Reshaping a minibinder for an ArsR family regulator

The starting design is a 69-residue minibinder that lays two helices against an ArsR family transcriptional regulator from a Candidatus Bathyarchaeota archaeon.

Target sequence: MRFPAASGEKAKFQVAPKKRKGSELSVFKGREARLNRAIFEILATFSPQTKRELQKKVSKRRDLRGTYYASISKRMNCLETAGYVKEVKRERIKVESRASDYELRPKAHLAMTLDSITAENLLDVATDNSASILLLAIVNAIMSDG

Starting binder: QSFAAQLNKEQRELAKIAFEEFKKMLEEYLEENKGDKEKEKKARKYLKELEKEEKEFKKEDKKIEKAEQ

Predicted starting complex, target first:
């Protein structure tokens, strides 16, 4: 079930010239990767969460200490527009409590799953039947929201 | 019954994204291991199988999309 821990020593840069095709799952790369990863990890554990609850948990991370609410709100809006999170309604007794709750969409689960896979892991696990391995990975990521 | 037929529209779109990401992983692996014939052979074999499965998946997806119209 769990893949071997990634070594993280791969520092090869493949600067492809301006071919932006297929970057839909680049959420764990670039300038916002650290914040995106933290949000995904928190929502995978504590779903659903308001933006305020997220801000508090994100700020407890040493590398993200001092993250402002505005930064969380902006990031969540971007993630929602990109299809990674969605607003959900939690039944609440108090009418005044109108803060939106958020949870991960299947696209986020897919992104997290694929982020944990290396090409070597993929090739080692796909010993006899690549269709079975691909289907399992996709089903686990897509249906886990369920 | 095909794998595509078990998925809704959002899930089929996500599966297509997954196919593309796996292909990129293998293509990057081929570049990183250029000159290692054993690794290249293994990766190219799997890439061909993956492309075949992707093609079949997309064909079924188009049939389902037409039926849903």
């Amino acid at each position: 079930m769990r893949f071997p821990a990634a070594s993280g020593e791969k520092a090869k840069f493949q600067v492809a010239p301006k071919k932006r095709k297929g970057s839909e799952l680049s959420v764990f790369k670039g300038r916002e990767a650290r914040l995106n990863r933290a949000i995904f990890e928190i929502l995978a554990t504590f779903s659903p969460q308001t933006k305020r609850e997220l801000q508090k948990k994100v700020s407890k991370r040493r590398d993200l200490r001092g993250t402002y609410y505005a930064s969380i709100s902006k990031r969540m809006n971007c993630l929602e527009t990109a299809g990674y999170v969605k607003e959900v309604k939690r039944e609440r007794i108090k009418v005044e409590s109108r803060a939106s709750d958020y949870e991960l969409r299947p696209k986020a689960h897919l992104a997290m799953t694929l982020d944990s896979i290396t090409a070597e892991n993929l090739l080692d696990v796909a010993t006899d039947n690549s269709a079975s391995i691909l289907l399992l990975a996709i089903v686990n990521a897509i249906m886990s929201d369920g | 019954q095909s794998f595509a037929a078990q998925l809704n529209k959002e899930q089929r779109e996500l599966a297509k994204i997954a196919f593309e990401e796996f292909k990129k992983m293998l293509e990057e692996y081929l570049e990183e291991n250029k000159g290692d014939k054993e690794k290249e052979k293994k990766a190219r074999k799997y890439l061909k199988e993956l492309e075949k499965e992707e093609k079949e998946f997309k064909k079924e997806d188009k049939k389902i999309e037409k039926a849903e119209q």

The binder's first helix supplies most of the interface, with Leu14, Phe22, Met25 and Leu26 covering a hydrophobic surface that includes target Leu110, Leu114, Leu122 and Leu123. It also passes a target loop around Glu24 and Leu25. From the second helix, Lys42 and Tyr46 reach target Leu123.

All structures and changes in binding here come from computation, not measurement. Each candidate swaps binder residues in the baseline, the best design so far.

How would Glu21 to Leu with Glu49 to Asn change the binder's engagement with the target? Predicted engagement weakens greatly, so both swaps are dropped. Glu21 lies against target Leu25 and Leu114, whereas Leu21 meets Glu24 and Leu114, and binder Ile17 loses target Leu25 too. Position 49 has no lasting contact either way. A poorer fit to the loop may be responsible, though neither swap is tested alone.

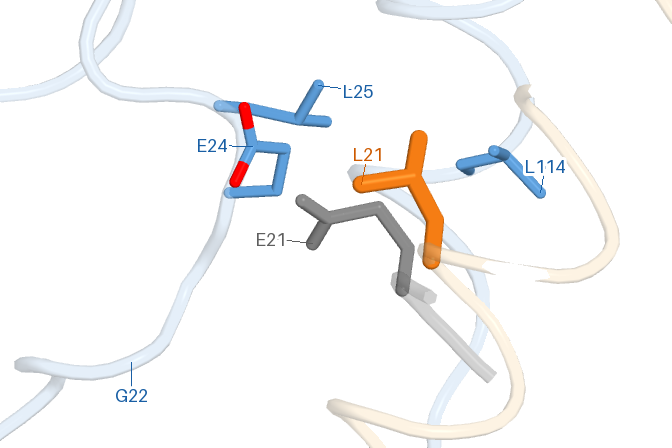
Glu21 to Leu near target Glu24, Leu25 and Leu114, with the old side chain gray, the new one orange and target residues blue. In every panel, a dashed line is a polar contact in that particular model; the text goes by what most predictions agree on, which may be fewer bonds.

Is the Ala15 to Met candidate an improvement over the baseline? Yes, predicted binding improves, and it becomes the baseline. Alanine makes no steady contact from this first-helix position, but methionine reaches target Leu135, Leu136 and Val139. Its long, flexible side chain probably covers hydrophobic surface that a methyl group cannot. Binder Leu14 also gains target Val139.

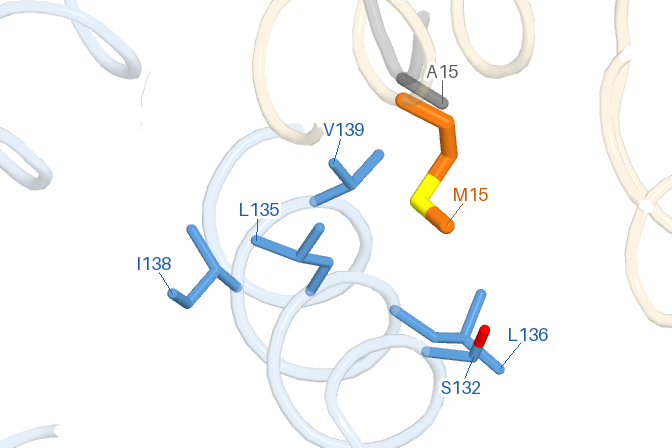
Ala15 to Met beside target Leu135, Leu136 and Val139.

What do Leu26 to Ile and Lys42 to Arg do to the interaction? Nothing notable is predicted, and the baseline stays. Arg42 keeps lysine's contact with target Leu123, adding a hydrogen bond to its backbone and a salt bridge to Asp124. Position 26 trades target Leu122 for Ala119. Elsewhere, binder Tyr46 loses a hydrogen bond to target Ala131, so gains and losses may cancel.

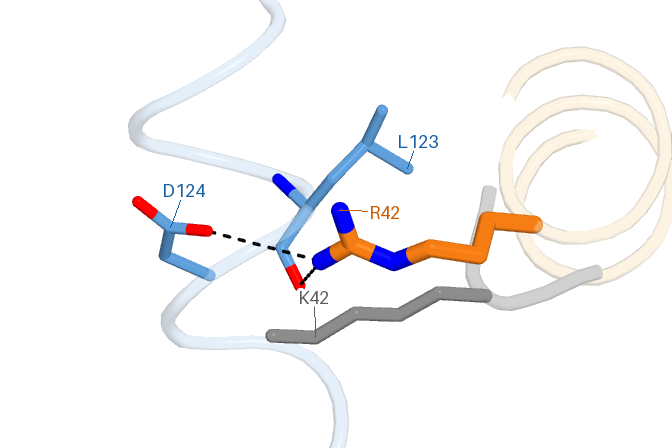
Lys42 to Arg beside target Leu123 and Asp124.

With Ile17 to Leu and Glu21 to His, would the binder hold the target more firmly? Yes, the modelled hold is firmer, and both swaps carry forward. Position 17 keeps target Leu25 and Lys107 while exchanging Leu110 for Glu24. His21 keeps target Leu114 but leaves Leu25. Leucine's shape may suit the loop, or removing a negative charge near target Glu24 may help, but the two effects cannot be separated.

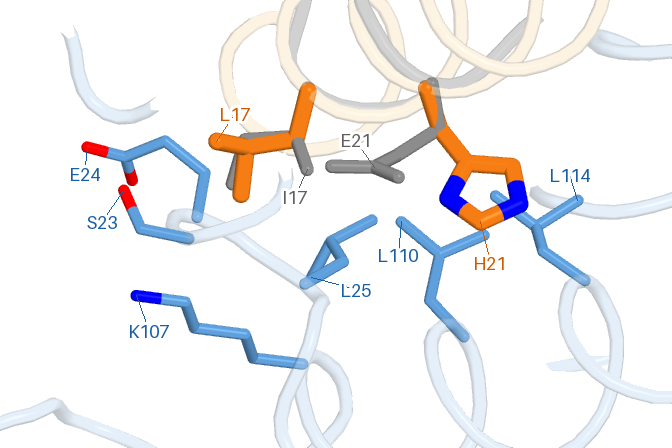
Ile17 to Leu and Glu21 to His among target Glu24, Leu25, Lys107 and Leu114.

How would Phe3 to Met with Ala18 to Gly change engagement? Computed engagement strengthens, and both join the baseline. In the binder's opening loop, Met3 retains target Ser132 and Leu136 but loses Ile133. Gly18 only grazes target Leu110 and Leu135, which alanine rests against. These losses do not explain the gain. The binder may settle differently, since its Glu10 now meets target Pro106, its Phe19 meets Ala131, and its Tyr46 hydrogen-bonds to the backbone of Asn129.

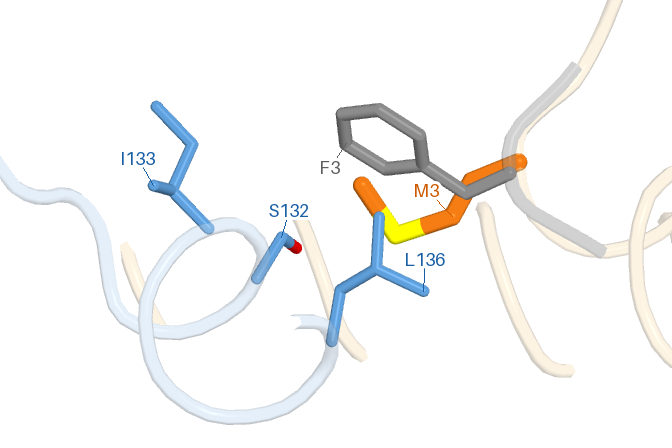
Phe3 to Met near target Ser132, Ile133 and Leu136.

Does Glu28 to Met improve on the baseline? No, it is predicted to be on par and is not kept. Glutamate, late in the first helix, forms a salt bridge with target Lys29, which uncharged methionine only brushes. That bridge seems to contribute little, as is common where water competes for the charges.

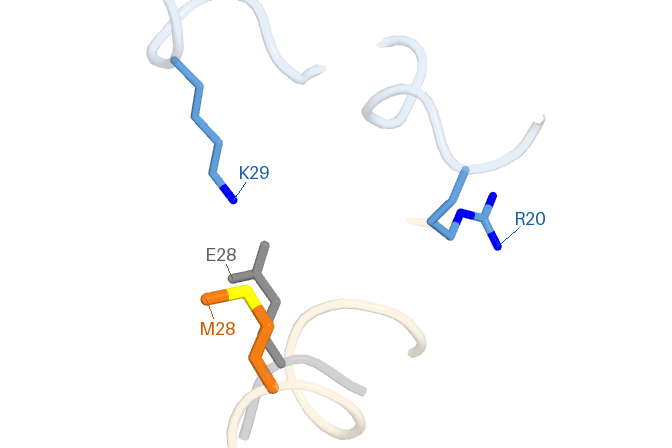
Glu28 to Met near target Arg20 and Lys29.

What happens to the interaction with His21 to Tyr and Glu28 to Tyr? It holds about steady in the prediction, and neither is adopted. Tyr21 lies against target Ser23, Leu25 and Leu114 but lacks the hydrogen bond histidine now makes to Ser23. Tyr28 exchanges the bridge to target Lys29 for contact with Arg20. The larger rings may simply repay the lost polar bonds.

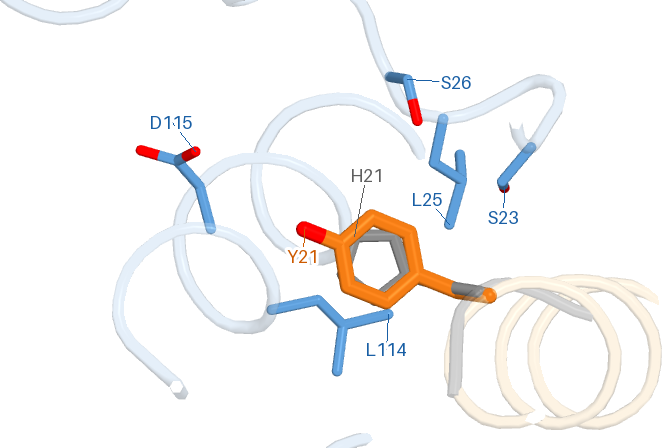
His21 to Tyr beside target Ser23, Leu25 and Leu114.

Would Phe19 to Leu give a firmer hold? No, the expected hold is about as firm as before, so Phe19 stays. From the first helix, its ring touches target Ala131, Ser132 and Leu135. Leucine keeps Ala131 and Leu135, suggesting that a smaller hydrophobic side chain is enough here.

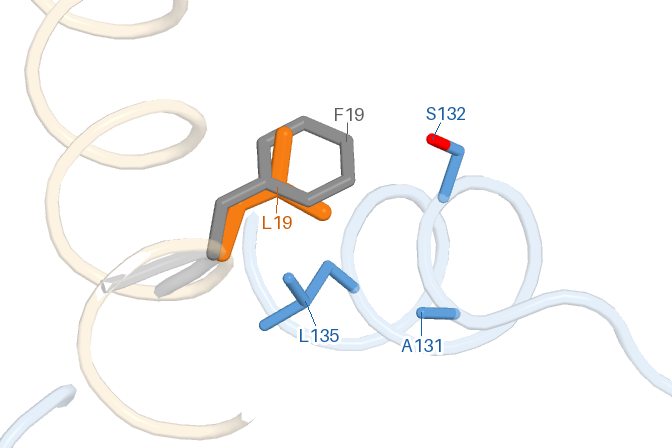
Phe19 to Leu beside target Ala131, Ser132 and Leu135.

How would Ala43 to Ile alter engagement? Predicted engagement is essentially unchanged, and alanine remains. Both side chains only skim target Leu123 from the second helix, so the added hydrophobic bulk apparently finds little to cover.

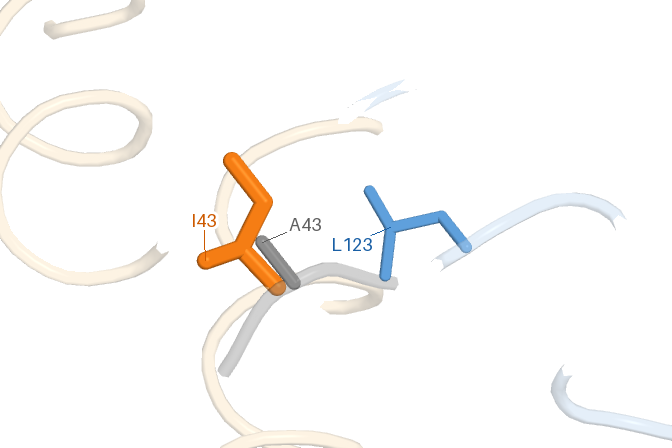
Ala43 to Ile near target Leu123.

Is the Glu31 to Leu candidate a step forward? No, its computed binding is level with the baseline, which stands. Glu31, on the first helix, scarcely reaches target Arg20, and leucine has no lasting partner. The position is probably too peripheral to matter much.

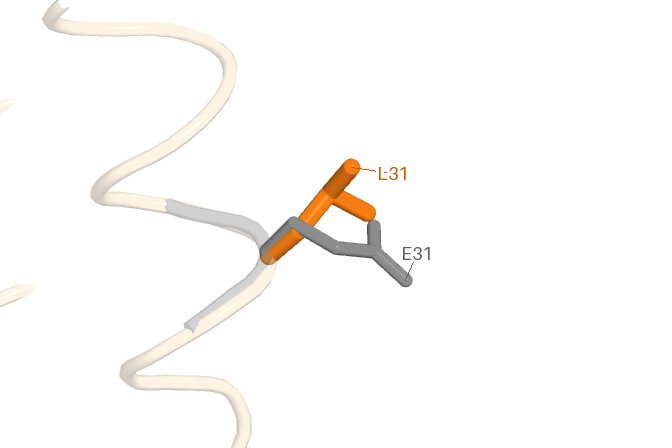
Glu31 to Leu, with the old binder laid onto the new pose and no target residue close enough to draw.

What do Phe22 to Pro and Leu50 to Val do to the interaction? They are predicted to loosen it and are discarded. Phe22 nestles among target Leu114, Ile117, Leu122 and Leu135, while proline manages only a faint touch on Leu122. Position 50 keeps target Ala131 with either residue. Proline, which lacks the backbone hydrogen a helix needs, is the likelier cause, though the paired swaps leave that unproven.

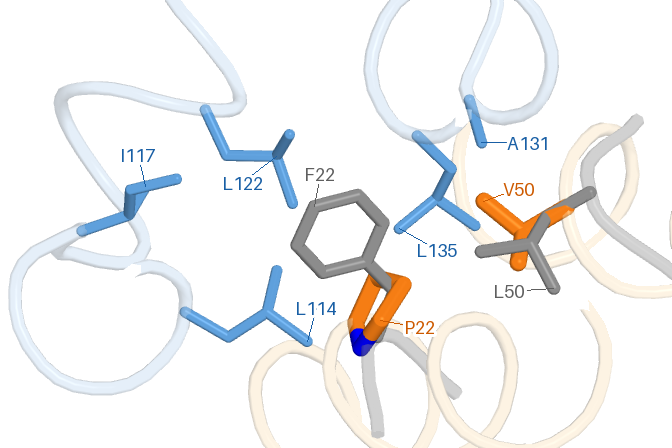
Phe22 to Pro and Leu50 to Val with target Leu114, Ile117, Leu122, Ala131 and Leu135.

Given Glu10 to Pro and Glu28 to Leu, would the binder grip more firmly? No, the modelled grip is much the same, and neither is kept. Glu10 rests on target Pro106 and Met143, whereas proline just grazes Met143. Leu28 gives up the bridge to target Lys29. This proline sits near the start of its helix, where it is probably easier to accommodate.

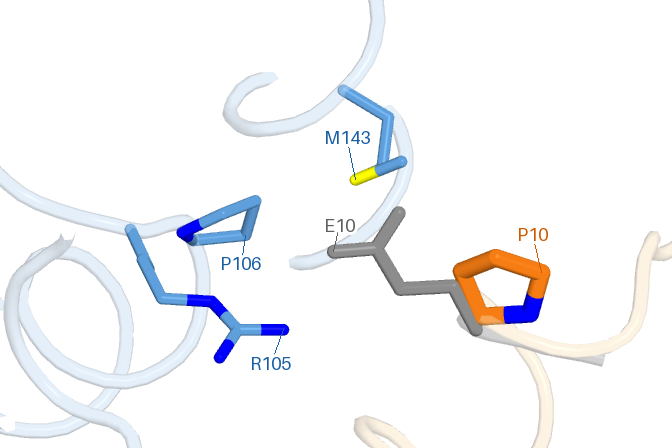
Glu10 to Pro near target Arg105, Pro106 and Met143.

How would Met3 to Phe with Lys42 to Ala affect engagement? They leave predicted engagement about where it is, and the baseline holds. Phe3 keeps target Leu136 but loses Ser132, and Ala42 retains little of lysine's contact with target Leu123. Restoring phenylalanine at no evident cost hints that Gly18 matters in the earlier gain, although the swap at 42 clouds the comparison.

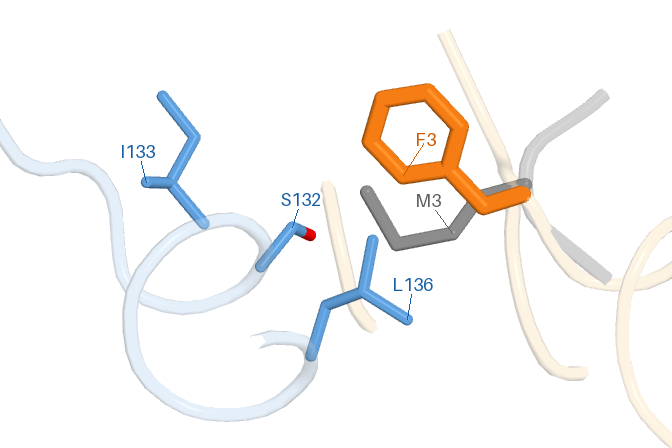
Met3 to Phe near target Ser132, Ile133 and Leu136.

Is Glu31 to Met with Leu50 to Gly an improvement? No, predicted binding is comparable, so both are set aside. Met31 loses glutamate's faint contact with target Arg20, and Gly50 hardly reaches target Ala131, where leucine rests. Neither original side chain appears essential.

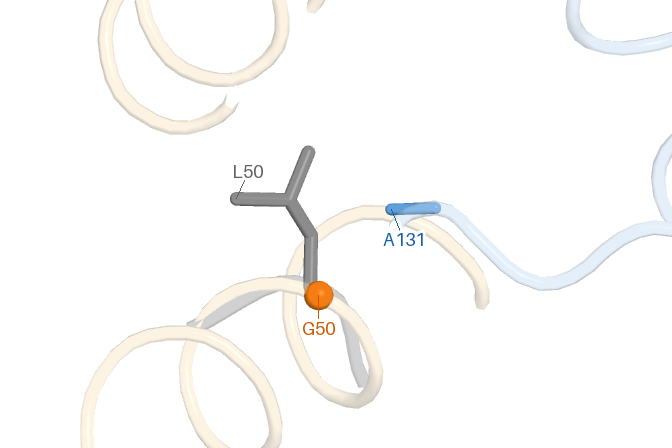
Leu50 to Gly near target Ala131.

What becomes of the interaction with Phe22 to Val and Tyr46 to Phe? The computed interaction holds, and the baseline is unchanged. Val22 trades the ring's broad contact for light touches on target Leu122 and Leu135. Phe46 still covers target Leu122, Leu123, Ala126 and Ala131 but, lacking a hydroxyl, loses the hydrogen bonds to the backbone of Asn129 and Ala131. The contacts do not readily explain this tolerance, which suggests that proline's problem at 22 goes beyond losing the ring.

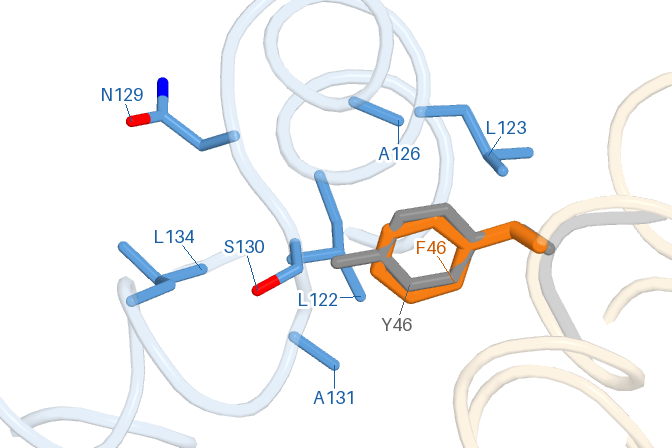
Tyr46 to Phe among target Leu122, Leu123, Ala126, Asn129 and Ala131.

Would the binder hold on more firmly with Glu10 to Lys and Tyr29 to Arg? No, it is expected to hold about as before, and neither carries forward. Lys10 keeps target Met143 but loses Pro106. Arg29, like tyrosine, lies along target Ala119 and Glu120, gaining a salt bridge to Glu120 while leaving Leu123. The charge pair may just offset the lost hydrophobic contact.

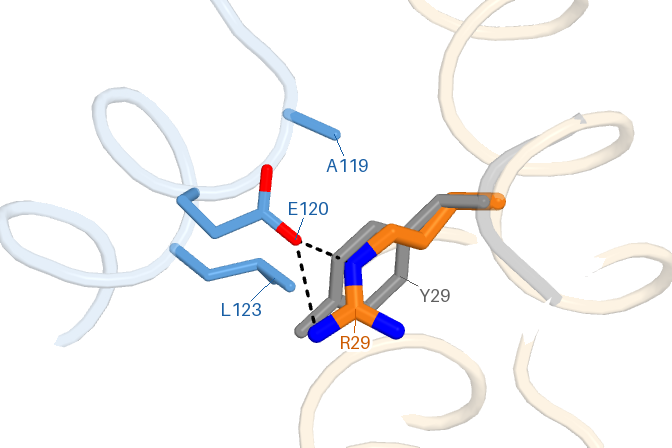
Tyr29 to Arg beside target Ala119, Glu120 and Leu123.

The best design overall combines Phe3 to Met, Ala15 to Met, Ile17 to Leu, Ala18 to Gly and Glu21 to His. It is predicted to bind far better than the start, with a confidently modelled interface.

Final binder: QSMAAQLNKEQRELMKLGFEHFKKMLEEYLEENKGDKEKEKKARKYLKELEKEEKEFKKEDKKIEKAEQ

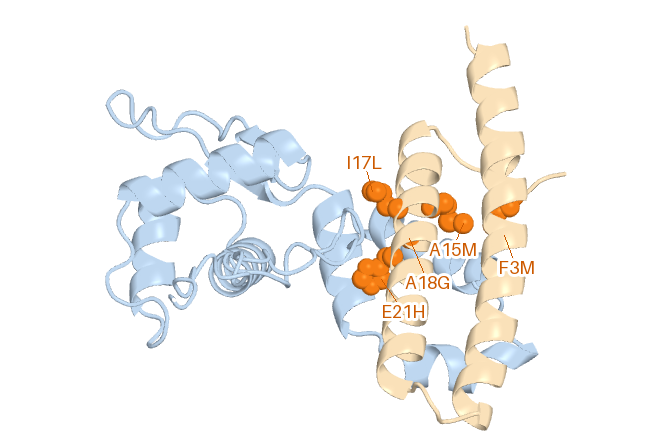
The final complex, with the target pale blue, the binder pale orange and side chains that differ from the start as orange spheres.

The predictions favor hydrophobic side chains at binder positions 14, 15, 19, 22, 25 and 26, covering the target's leucine-rich helices, with an aromatic ring at 46. The clearest lesson is a long nonpolar residue at 15 that reaches target Leu135, Leu136 and Val139. Binder Leu17 with His21 beside the target loop, and Met3 with Gly18, are favored as pairs. Smaller hydrophobic residues appear tolerable at 19 and 22.

The combinations to avoid are Leu21 with Asn49, and Val50 with a mid-helix Pro22. Extra salt bridges from 29 or 42, and greasier residues at the peripheral positions 28, 31 and 43, bring no predicted gain in these candidates.